The target is the sulfurtransferase TusA from Pseudomonadota.

Target sequence: MNIDLEIDARGLLCPLPVLRMKKRMQALPAGAIVRLLADDPAAHVDVPHFCAEAGHDFIGARDSAFTVRKG

Starting antibody Fv, numbered sequentially along each chain: VH: EVQLLESGGGLVQPGGSLRLSCAASGLTLSNYYMTWVRQAPGKGLEWVSGINPDGSYTYYADSVKGRFTISRDNSKNTLYLQMNSLRAEDTAVYYCAKDSRFEAYLEYWGQGTLVTVSS VL: DIQMTQSPSSLSASVGDRVTITCRSSQGIEDYLAWYQQKPEKAPQSLIYAASNLQSGVPSRFSGSGSGTDFTLTISNLQPEDFATYYCQQVYNTPYTFGGGTKVEIK

Here is the predicted structure of the unmutated complex.
């Protein structure tokens, strides 16, 4: 899978990982694939929730990596 | 129209307990992070506690940790704050607010409910 | 905890004036700062989020600027309904602390 942007937010507490992803995604076109690295367990709640609110596709999570497609 | 309505405030002695409620209308609470903020009479705003949409993560100011418990009953569209071991410095108007977490601000506020802790 | 220092604590101004309120954080918070207006006996209302974005329905005479540690709320062409207390809040990390407030009074 081609990753258009990878954001390393490990070590940060939520909501910071998602807020950084949101800011960095603003410049990307629709359909862009973003990988967020976050180790705060709350990210498993926050990332899907953000995607639903913002109209992005939550592709999935594996370990500390979250994959999102910009809507 | 979105409305948040706090209730359960009143006069209580130090060491006592109160449970505050925040009932929502025009807003489905289960979709949102929620927050309690308090304001002592004539003083500024103090963030107290926050809770995520399904209640699995809760957050507290150090001044209330171990004494206050935030919770929600999404089937009743209601937010709660259980306040135990109350102290005089807990005297304040308590507001509930919808936390726009991914926009980083408190979007809708209730009118507040007064808690007075006094002998 | 991140401390938020707001200044001045109060100011007196006339209708039509331009006023500036500052908020300084004890550590970098990027642009995760919100501004609120509170009128007497009322709940606060959101004015600005992410340091510079106006809330829907907020008049364009309000503006916010800054990032990092130094932030400013500016009210141009002050109106009678703008006499209130203003608070900043950092939303970078818990506890999400507020500034001490700035009361804007009629001169």
């Amino acid at each position: 899978m081609n990753i258009d942007l990878e954001i390393d937010a490990r070590g940060l507490l939520c909501p910071l990982p998602v807020l950084r992803m949101k800011k960095r995604m603003q410049a990307l076109p629709a359909g862009a694939i973003v990988r967020l690295l976050a180790d705060d367990p709350a990210a498993h709640v926050d990332v899907p929730h953000f995607c639903a609110e913002a109209g992005h596709d939550f592709i999935g999570a594996r370990d500390s990596a979250f994959t999102v497609r910009k809507g | 129209e979105v409305q948040l309505l706090e209730s359960g405030g009143g006069l209580v002695q130090p060491g006592g307990s109160l449970r505050l409620s925040c009932a929502a209308s025009g807003l489905t609470l289960s979709n949102y992070y929620m927050t309690w903020v308090r304001q002592a009479p004539g003083k500024g705003l103090e963030w107290v506690s926050g809770i995520n949409p399904d209640g699995s993560y809760t957050y507290y100011a150090d001044s209330v940790k171990g004494r206050f418990t935030i919770s929600r009953d999404n089937s009743k569209n209601t937010l709660y704050l259980q306040m135990n071991s109350l102290r005089a410095e807990d005297t304040a108007v308590y507001y509930c607010a919808k936390d726009s977490r991914f926009e980083a601000y408190l979007e809708y506020w209730g009118q507040g409910t007064l808690v007075t802790v006094s002998s | 905890d991140i401390q938020m220092t707001q200044s001045p604590s109060s100011l007196s101004a006339s209708v039509g004036d331009r006023v500036t309120i500052t908020c300084r954080s004890s550590q970098g918070i990027e642009d995760y700062l919100a501004w609120y207006q509170q009128k007497p006996e009322k709940a606060p209302q959101s004015l600005i989020y992410a340091a510079s974005n106006l809330q829907s329905g907020v008049p364009s005479r309000f503006s916010g600027s800054g990032s990092g540690t130094d932030f400013t709320l500016t009210i141009s062409n002050l109106q009678p309904e703008d006499f209130a207390t203003y608070y900043c809040q950092q939303v970078y990390n818990t506890p999400y602390t507020f500034g001490g407030g700035t009361k804007v009074e009629i001169k």

All structures and binding effects here were computed rather than measured, and may be mistaken.

## Design 1: VH 33 and 101

Once VH Tyr33Lys + Arg101Val was introduced, the Fv became a much weaker predicted binder, with no reliable pose. Tyr33 in CDR-H1 had hydrogen-bonded to target Asp46 and rested against His49, while Arg101 in CDR-H3 had touched target Pro15 and formed a salt bridge with Asp46. Disturbing both partners of that aspartate may have been too costly.

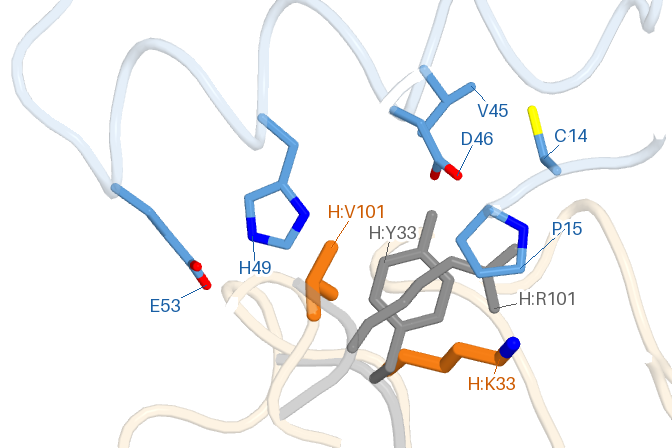
VH Tyr33Lys + Arg101Val overlaid on the earlier pose near target Pro15, Asp46 and His49, with old side chains gray, new ones orange and target residues blue. Each close-up shows one of several predicted models, with close polar atoms joined by dashes; the text follows the consensus of the predictions, so the two can differ.

## Design 2: VH 33 and 53

Predicted binding after VH Tyr33Asn + Pro53Lys was far weaker, and the pose was uncertain. Tyr33 and CDR-H2's Pro53 had both leaned on target His49. A short amide and a flexible, charged chain probably made poor substitutes for their rings.

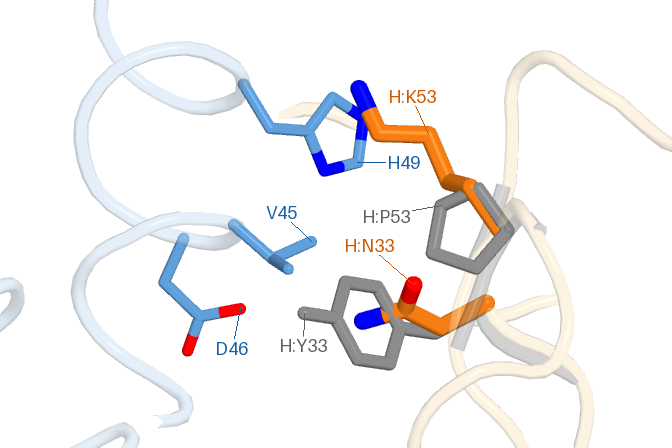
VH Tyr33Asn + Pro53Lys overlaid on the earlier pose near target Asp46 and His49.

## Design 3: VH 102

The computed effect of VH Phe102Asp was severely detrimental, leaving no credible pose. This CDR-H3 phenylalanine had nestled against target Val18, Asp46, His49 and Phe50, with a backbone hydrogen bond to Lys22. Aspartate likely both underfilled this largely nonpolar pocket and repelled Asp46.

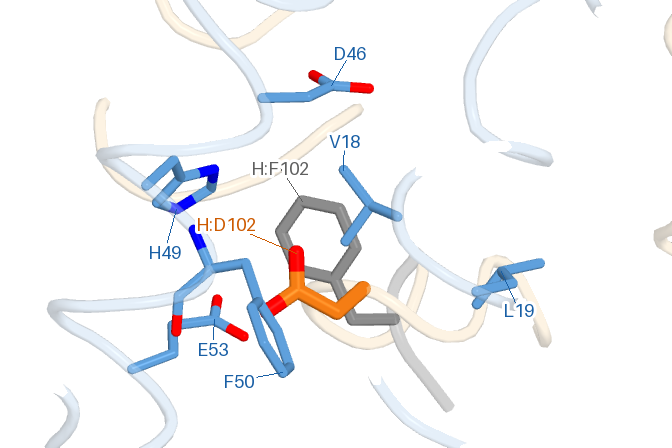
VH Phe102Asp overlaid on the earlier pose near target Val18, Asp46, His49 and Phe50.

## Design 4: VH 101 and 102

Following VH Arg101Tyr + Phe102Leu, the Fv was expected to bind less tightly, and its placement was unclear. Tyrosine could not reproduce the salt bridge to target Asp46, and leucine lacked a flat ring for the pocket. Either could have contributed.

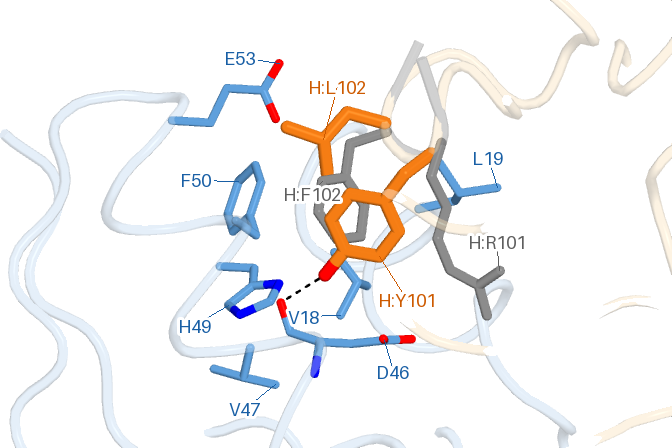
VH Arg101Tyr + Phe102Leu near target Val18, Asp46, His49 and Phe50.

## Design 5: VH 57 and VL 94

VH Tyr57Phe + VL Thr94Arg appeared highly beneficial to predicted binding, and this design became the current lead. In CDR-H2, Phe57 kept the tyrosine's contacts with target Ala42 and Val45 and added Pro41, a nonpolar patch suited to a plain ring. In CDR-L3, Thr94 had made no lasting contact, but the longer arginine hydrogen-bonded to the backbone of target Cys14.

Elsewhere, VL Tyr32 gained contact with target Lys23, and VH Asn31 lost its backbone hydrogen bond to target His49. The two edits' contributions could not be separated.

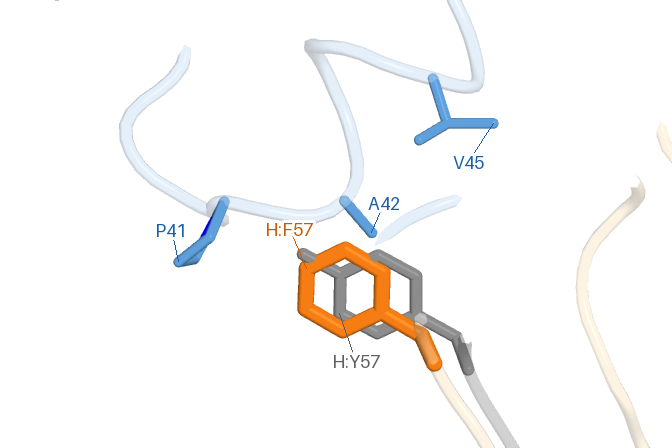
VH Tyr57Phe beside target Pro41, Ala42 and Val45.

## Design 6: VH 54 and 102

With VH Asp54Ile + Phe102Arg, the Fv became a far weaker predicted binder than the current lead and had no dependable pose. Asp54 had only grazed target Val45. The likelier problem was putting a charged arginine into the pocket at target Val18 and Phe50.

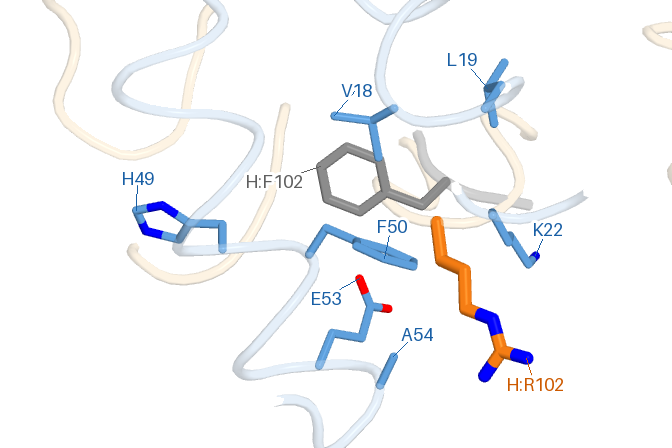
VH Phe102Arg overlaid on the earlier pose near target Val18, His49 and Phe50.

## Design 7: VH 56 and 102

Modelled binding after VH Ser56Leu + Phe102Tyr was weaker. Leu56 lost the serine's faint touch on target Val45. Tyr102 kept the phenylalanine's contacts, reached target Glu53, and hydrogen-bonded to His49 and the Asp46 backbone. VH Asn31 also regained its bond to target His49, and VL Arg94 met target Leu13.

These added contacts did not explain the decline. Burying a hydroxyl may have carried a cost, or Leu56 may have been responsible.

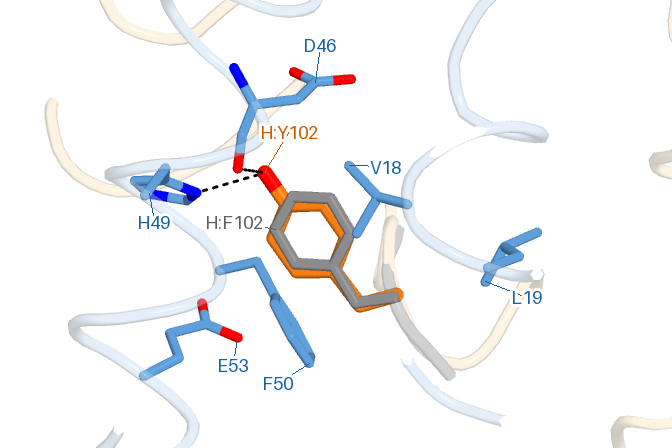
VH Phe102Tyr among target Val18, Asp46, His49, Phe50 and Glu53.

## Design 8: VH 102 and VL 31

The predicted effect of VH Phe102Val + VL Asp31Phe was strongly detrimental, and no clear pose emerged. Valine was probably too small for the pocket. In CDR-L1, phenylalanine also removed the charge behind Asp31's salt bridge to target Lys23.

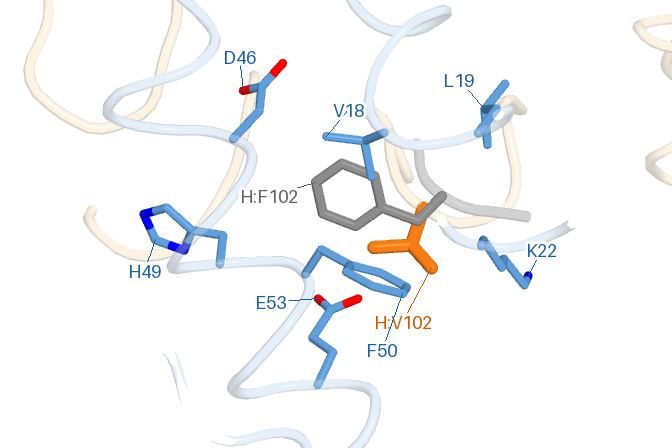
VH Phe102Val near target Val18, His49 and Phe50.

## Design 9: VH 101

Following VH Arg101His, the Fv was expected to bind about as tightly as the current lead, which was retained. In that lead, Arg101 touched target Pro15 but lacked its earlier salt bridge. Histidine kept the Pro15 contact and hydrogen-bonded to target Asp46, while VH Tyr33 stopped packing against Asp46. The gain and loss may have cancelled.

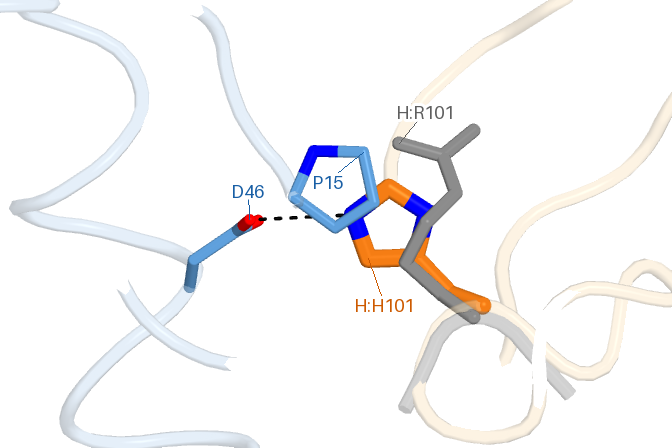
VH Arg101His beside target Pro15 and Asp46.

## Design 10: VH 102 and VL 31

VH Phe102Leu + VL Asp31Leu appeared very detrimental to computed binding, with the pose unresolved. The pocket lost its aromatic ring and target Lys23 lost its acidic partner. Hydrophobicity alone apparently could not replace that combination of shape and charge.

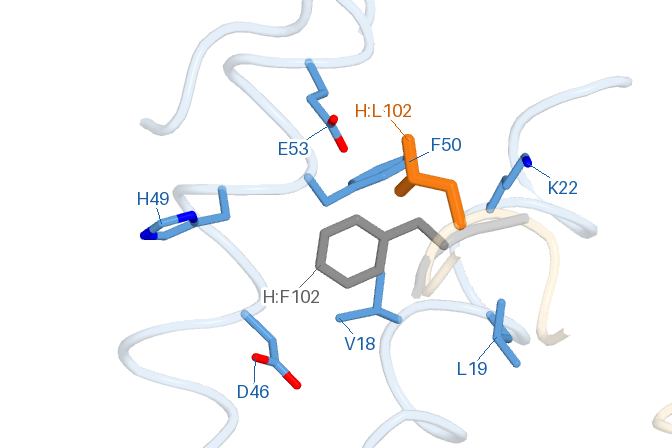
VH Phe102Leu near target Val18, His49 and Phe50.

## Design 11: VL 92 and 93

Once VL Tyr92Leu + Asn93Leu was introduced, the Fv became a much weaker predicted binder. Tyr92 in CDR-L3 had rested on target Leu16, and Asn93 had brushed Leu13. Both leucines contacted Leu16, but VL Tyr32 lost its own contact there. The VL Glu30 salt bridge to target Arg20 and the VH Phe57 contact with target Val45 also disappeared, suggesting a shift in how the Fv sat.

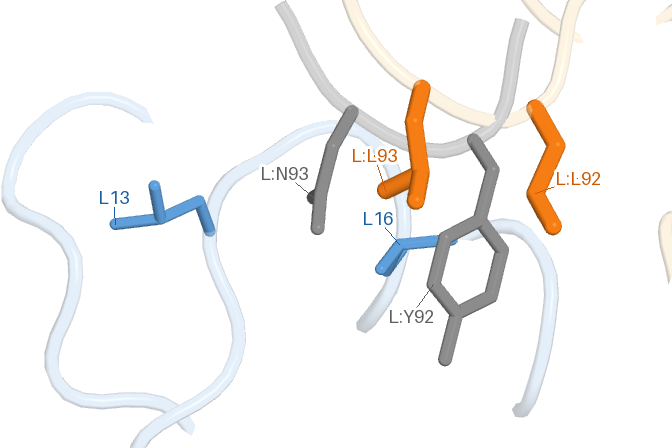
VL Tyr92Leu + Asn93Leu beside target Leu13 and Leu16.

## Design 12: VH 102 and VL 96

Predicted binding after VH Phe102Ala + VL Tyr96Glu was far weaker, without a trustworthy pose. Alanine would have left the pocket mostly empty. Glutamate also put a charge where Tyr96 had lightly touched target Cys14 and Pro15, which offered no complementary positive charge.

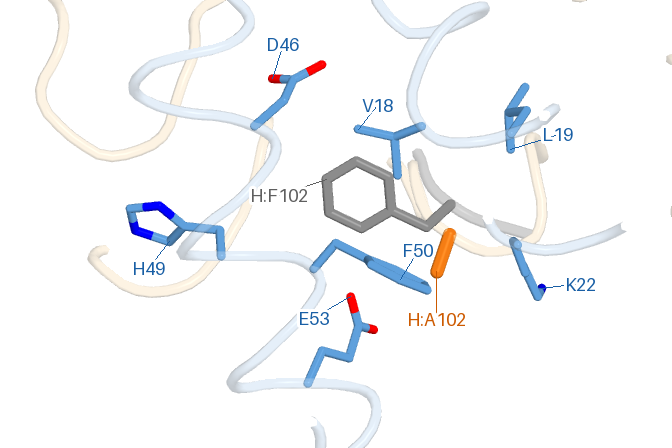
VH Phe102Ala overlaid on the earlier pose near target Val18, His49 and Phe50.

## Design 13: VH 30 and 59

The modelled effect of VH Ser30Asp + Tyr59Trp was detrimental. Asp30 in CDR-H1 lost the serine's marginal contact with target His49. Trp59 in CDR-H2 only skimmed target Ala42, as tyrosine had. Such small contact changes left the decline unexplained.

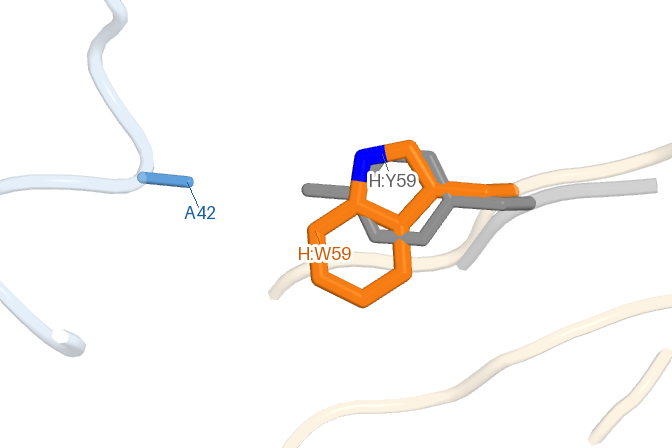
VH Tyr59Trp near target Ala42.

## Design 14: VH 52

Following VH Asn52Tyr, the Fv was expected to bind much more tightly, and this design became the current lead. Asn52 in CDR-H2 had scarcely reached target Val45. Tyrosine lay against Ala42, Val45 and Asp46 and hydrogen-bonded to Asp46, although VH Tyr33 gave up its packing there.

This single edit clearly earned the credit. Tyrosine probably suited the site because its ring covered nonpolar helix surface while its hydroxyl could pair with the neighboring acid.

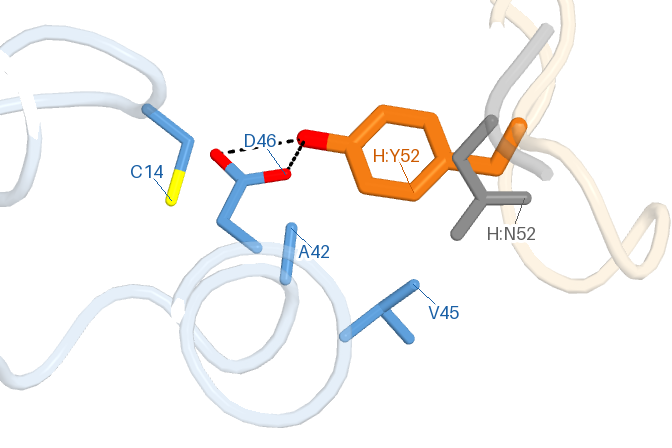
VH Asn52Tyr beside target Ala42, Val45 and Asp46.

## Design 15: VH 56

VH Ser56Asn appeared inconsequential for predicted binding and was not kept. Serine's slight contact with target Val45 disappeared and asparagine made no steady replacement, suggesting that this contact contributed little.

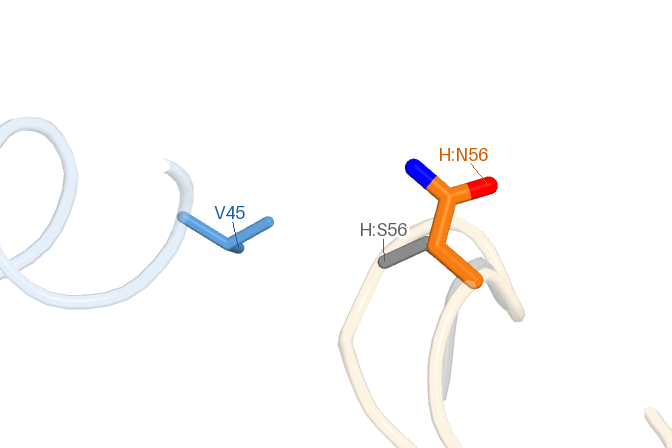
VH Ser56Asn near target Val45.

## Design 16: VH 56 and VL 94

With VH Ser56Trp + VL Arg94Trp, the Fv became a far weaker predicted binder. Neither tryptophan settled against the target, and the hydrogen bond from position 94 to the target Cys14 backbone vanished. That loss was a plausible cause, though bulk at position 56 could also have hurt.

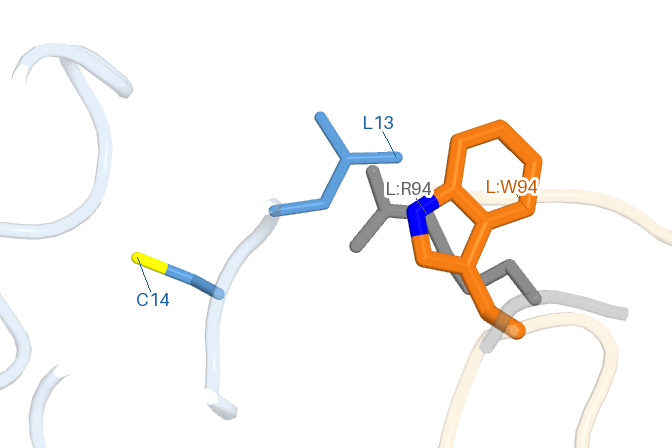
VL Arg94Trp near target Leu13 and Cys14.

## Design 17: VL 92 and 96

Computed binding after VL Tyr92Trp + Tyr96Val was much weaker. Trp92 still rested on target Leu16, but Val96 lost the light contacts with Cys14 and Pro15. VL Arg94 picked up target Leu13, while VL Tyr32 lost both its hydrogen bond and its packing with target Lys23. Reshaping CDR-L3 may have unsettled neighboring CDR-L1.

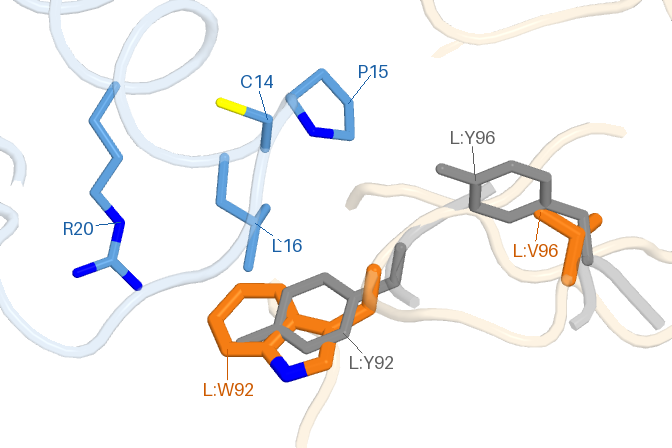
VL Tyr92Trp + Tyr96Val near target Cys14, Pro15 and Leu16.

## Design 18: VH 101 and VL 31

The predicted effect of VH Arg101His + VL Asp31Glu was favorable, and this design became the current lead. His101 stayed against target Pro15 and replaced the salt bridge that arginine made to Asp46 in the preceding lead with a hydrogen bond. Glu31 preserved the salt bridge to target Lys23, while VL Tyr32 lost its contacts with that lysine.

The contacts did not readily explain the gain. Arg101His had been neutral alone, but that was before VH Tyr52 arrived, so either glutamate's longer reach or histidine's new surroundings could have helped.

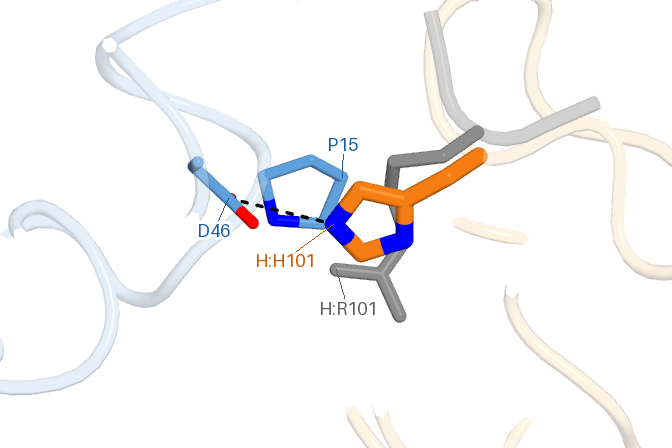
VH Arg101His beside target Pro15 and Asp46.

## What the predictions favor against TusA

Design 18 was the best overall, with a confidently modelled interface and far stronger predicted binding than the start. It carried VH Asn52Tyr + Tyr57Phe + Arg101His and VL Asp31Glu + Thr94Arg.

Final sequence: VH: EVQLLESGGGLVQPGGSLRLSCAASGLTLSNYYMTWVRQAPGKGLEWVSGIYPDGSFTYYADSVKGRFTISRDNSKNTLYLQMNSLRAEDTAVYYCAKDSHFEAYLEYWGQGTLVTVSS VL: DIQMTQSPSSLSASVGDRVTITCRSSQGIEEYLAWYQQKPEKAPQSLIYAASNLQSGVPSRFSGSGSGTDFTLTISNLQPEDFATYYCQQVYNRPYTFGGGTKVEIK

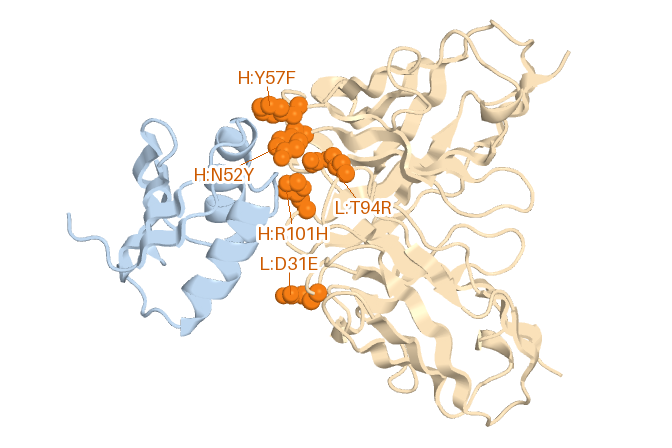
The final complex, with the target pale blue, the binder pale orange and side chains that differ from the start as orange spheres.

The predictions favored phenylalanine at VH 102, in the pocket formed by target Val18, Asp46, His49 and Phe50. Every design that replaced it fared worse, although only aspartate was tested alone. Along the target helix from Pro41 to His49, they favored rings: VH Tyr52 most clearly, together with Phe57, Tyr33 and Pro53. Target Asp46 was best served by hydrogen-bond donors at VH 33, 52 and 101.

On the other helix, the favored design matched target Arg20, Lys22 and Lys23 with glutamates at VL 30, VH 103 and VL 31. VL Tyr32 and Tyr92 covered target Leu16, with Tyr32 also on Leu19, and VL Arg94 reached the target Cys14 backbone.

The predictions argued against small or charged residues in the VH 102 pocket and, from paired edits only, against hydrophobic residues at VL 31, replacing VH Tyr33 or VL Tyr92 and Tyr96, and adding bulk at VH 56 or 59 that found no new target surface to cover.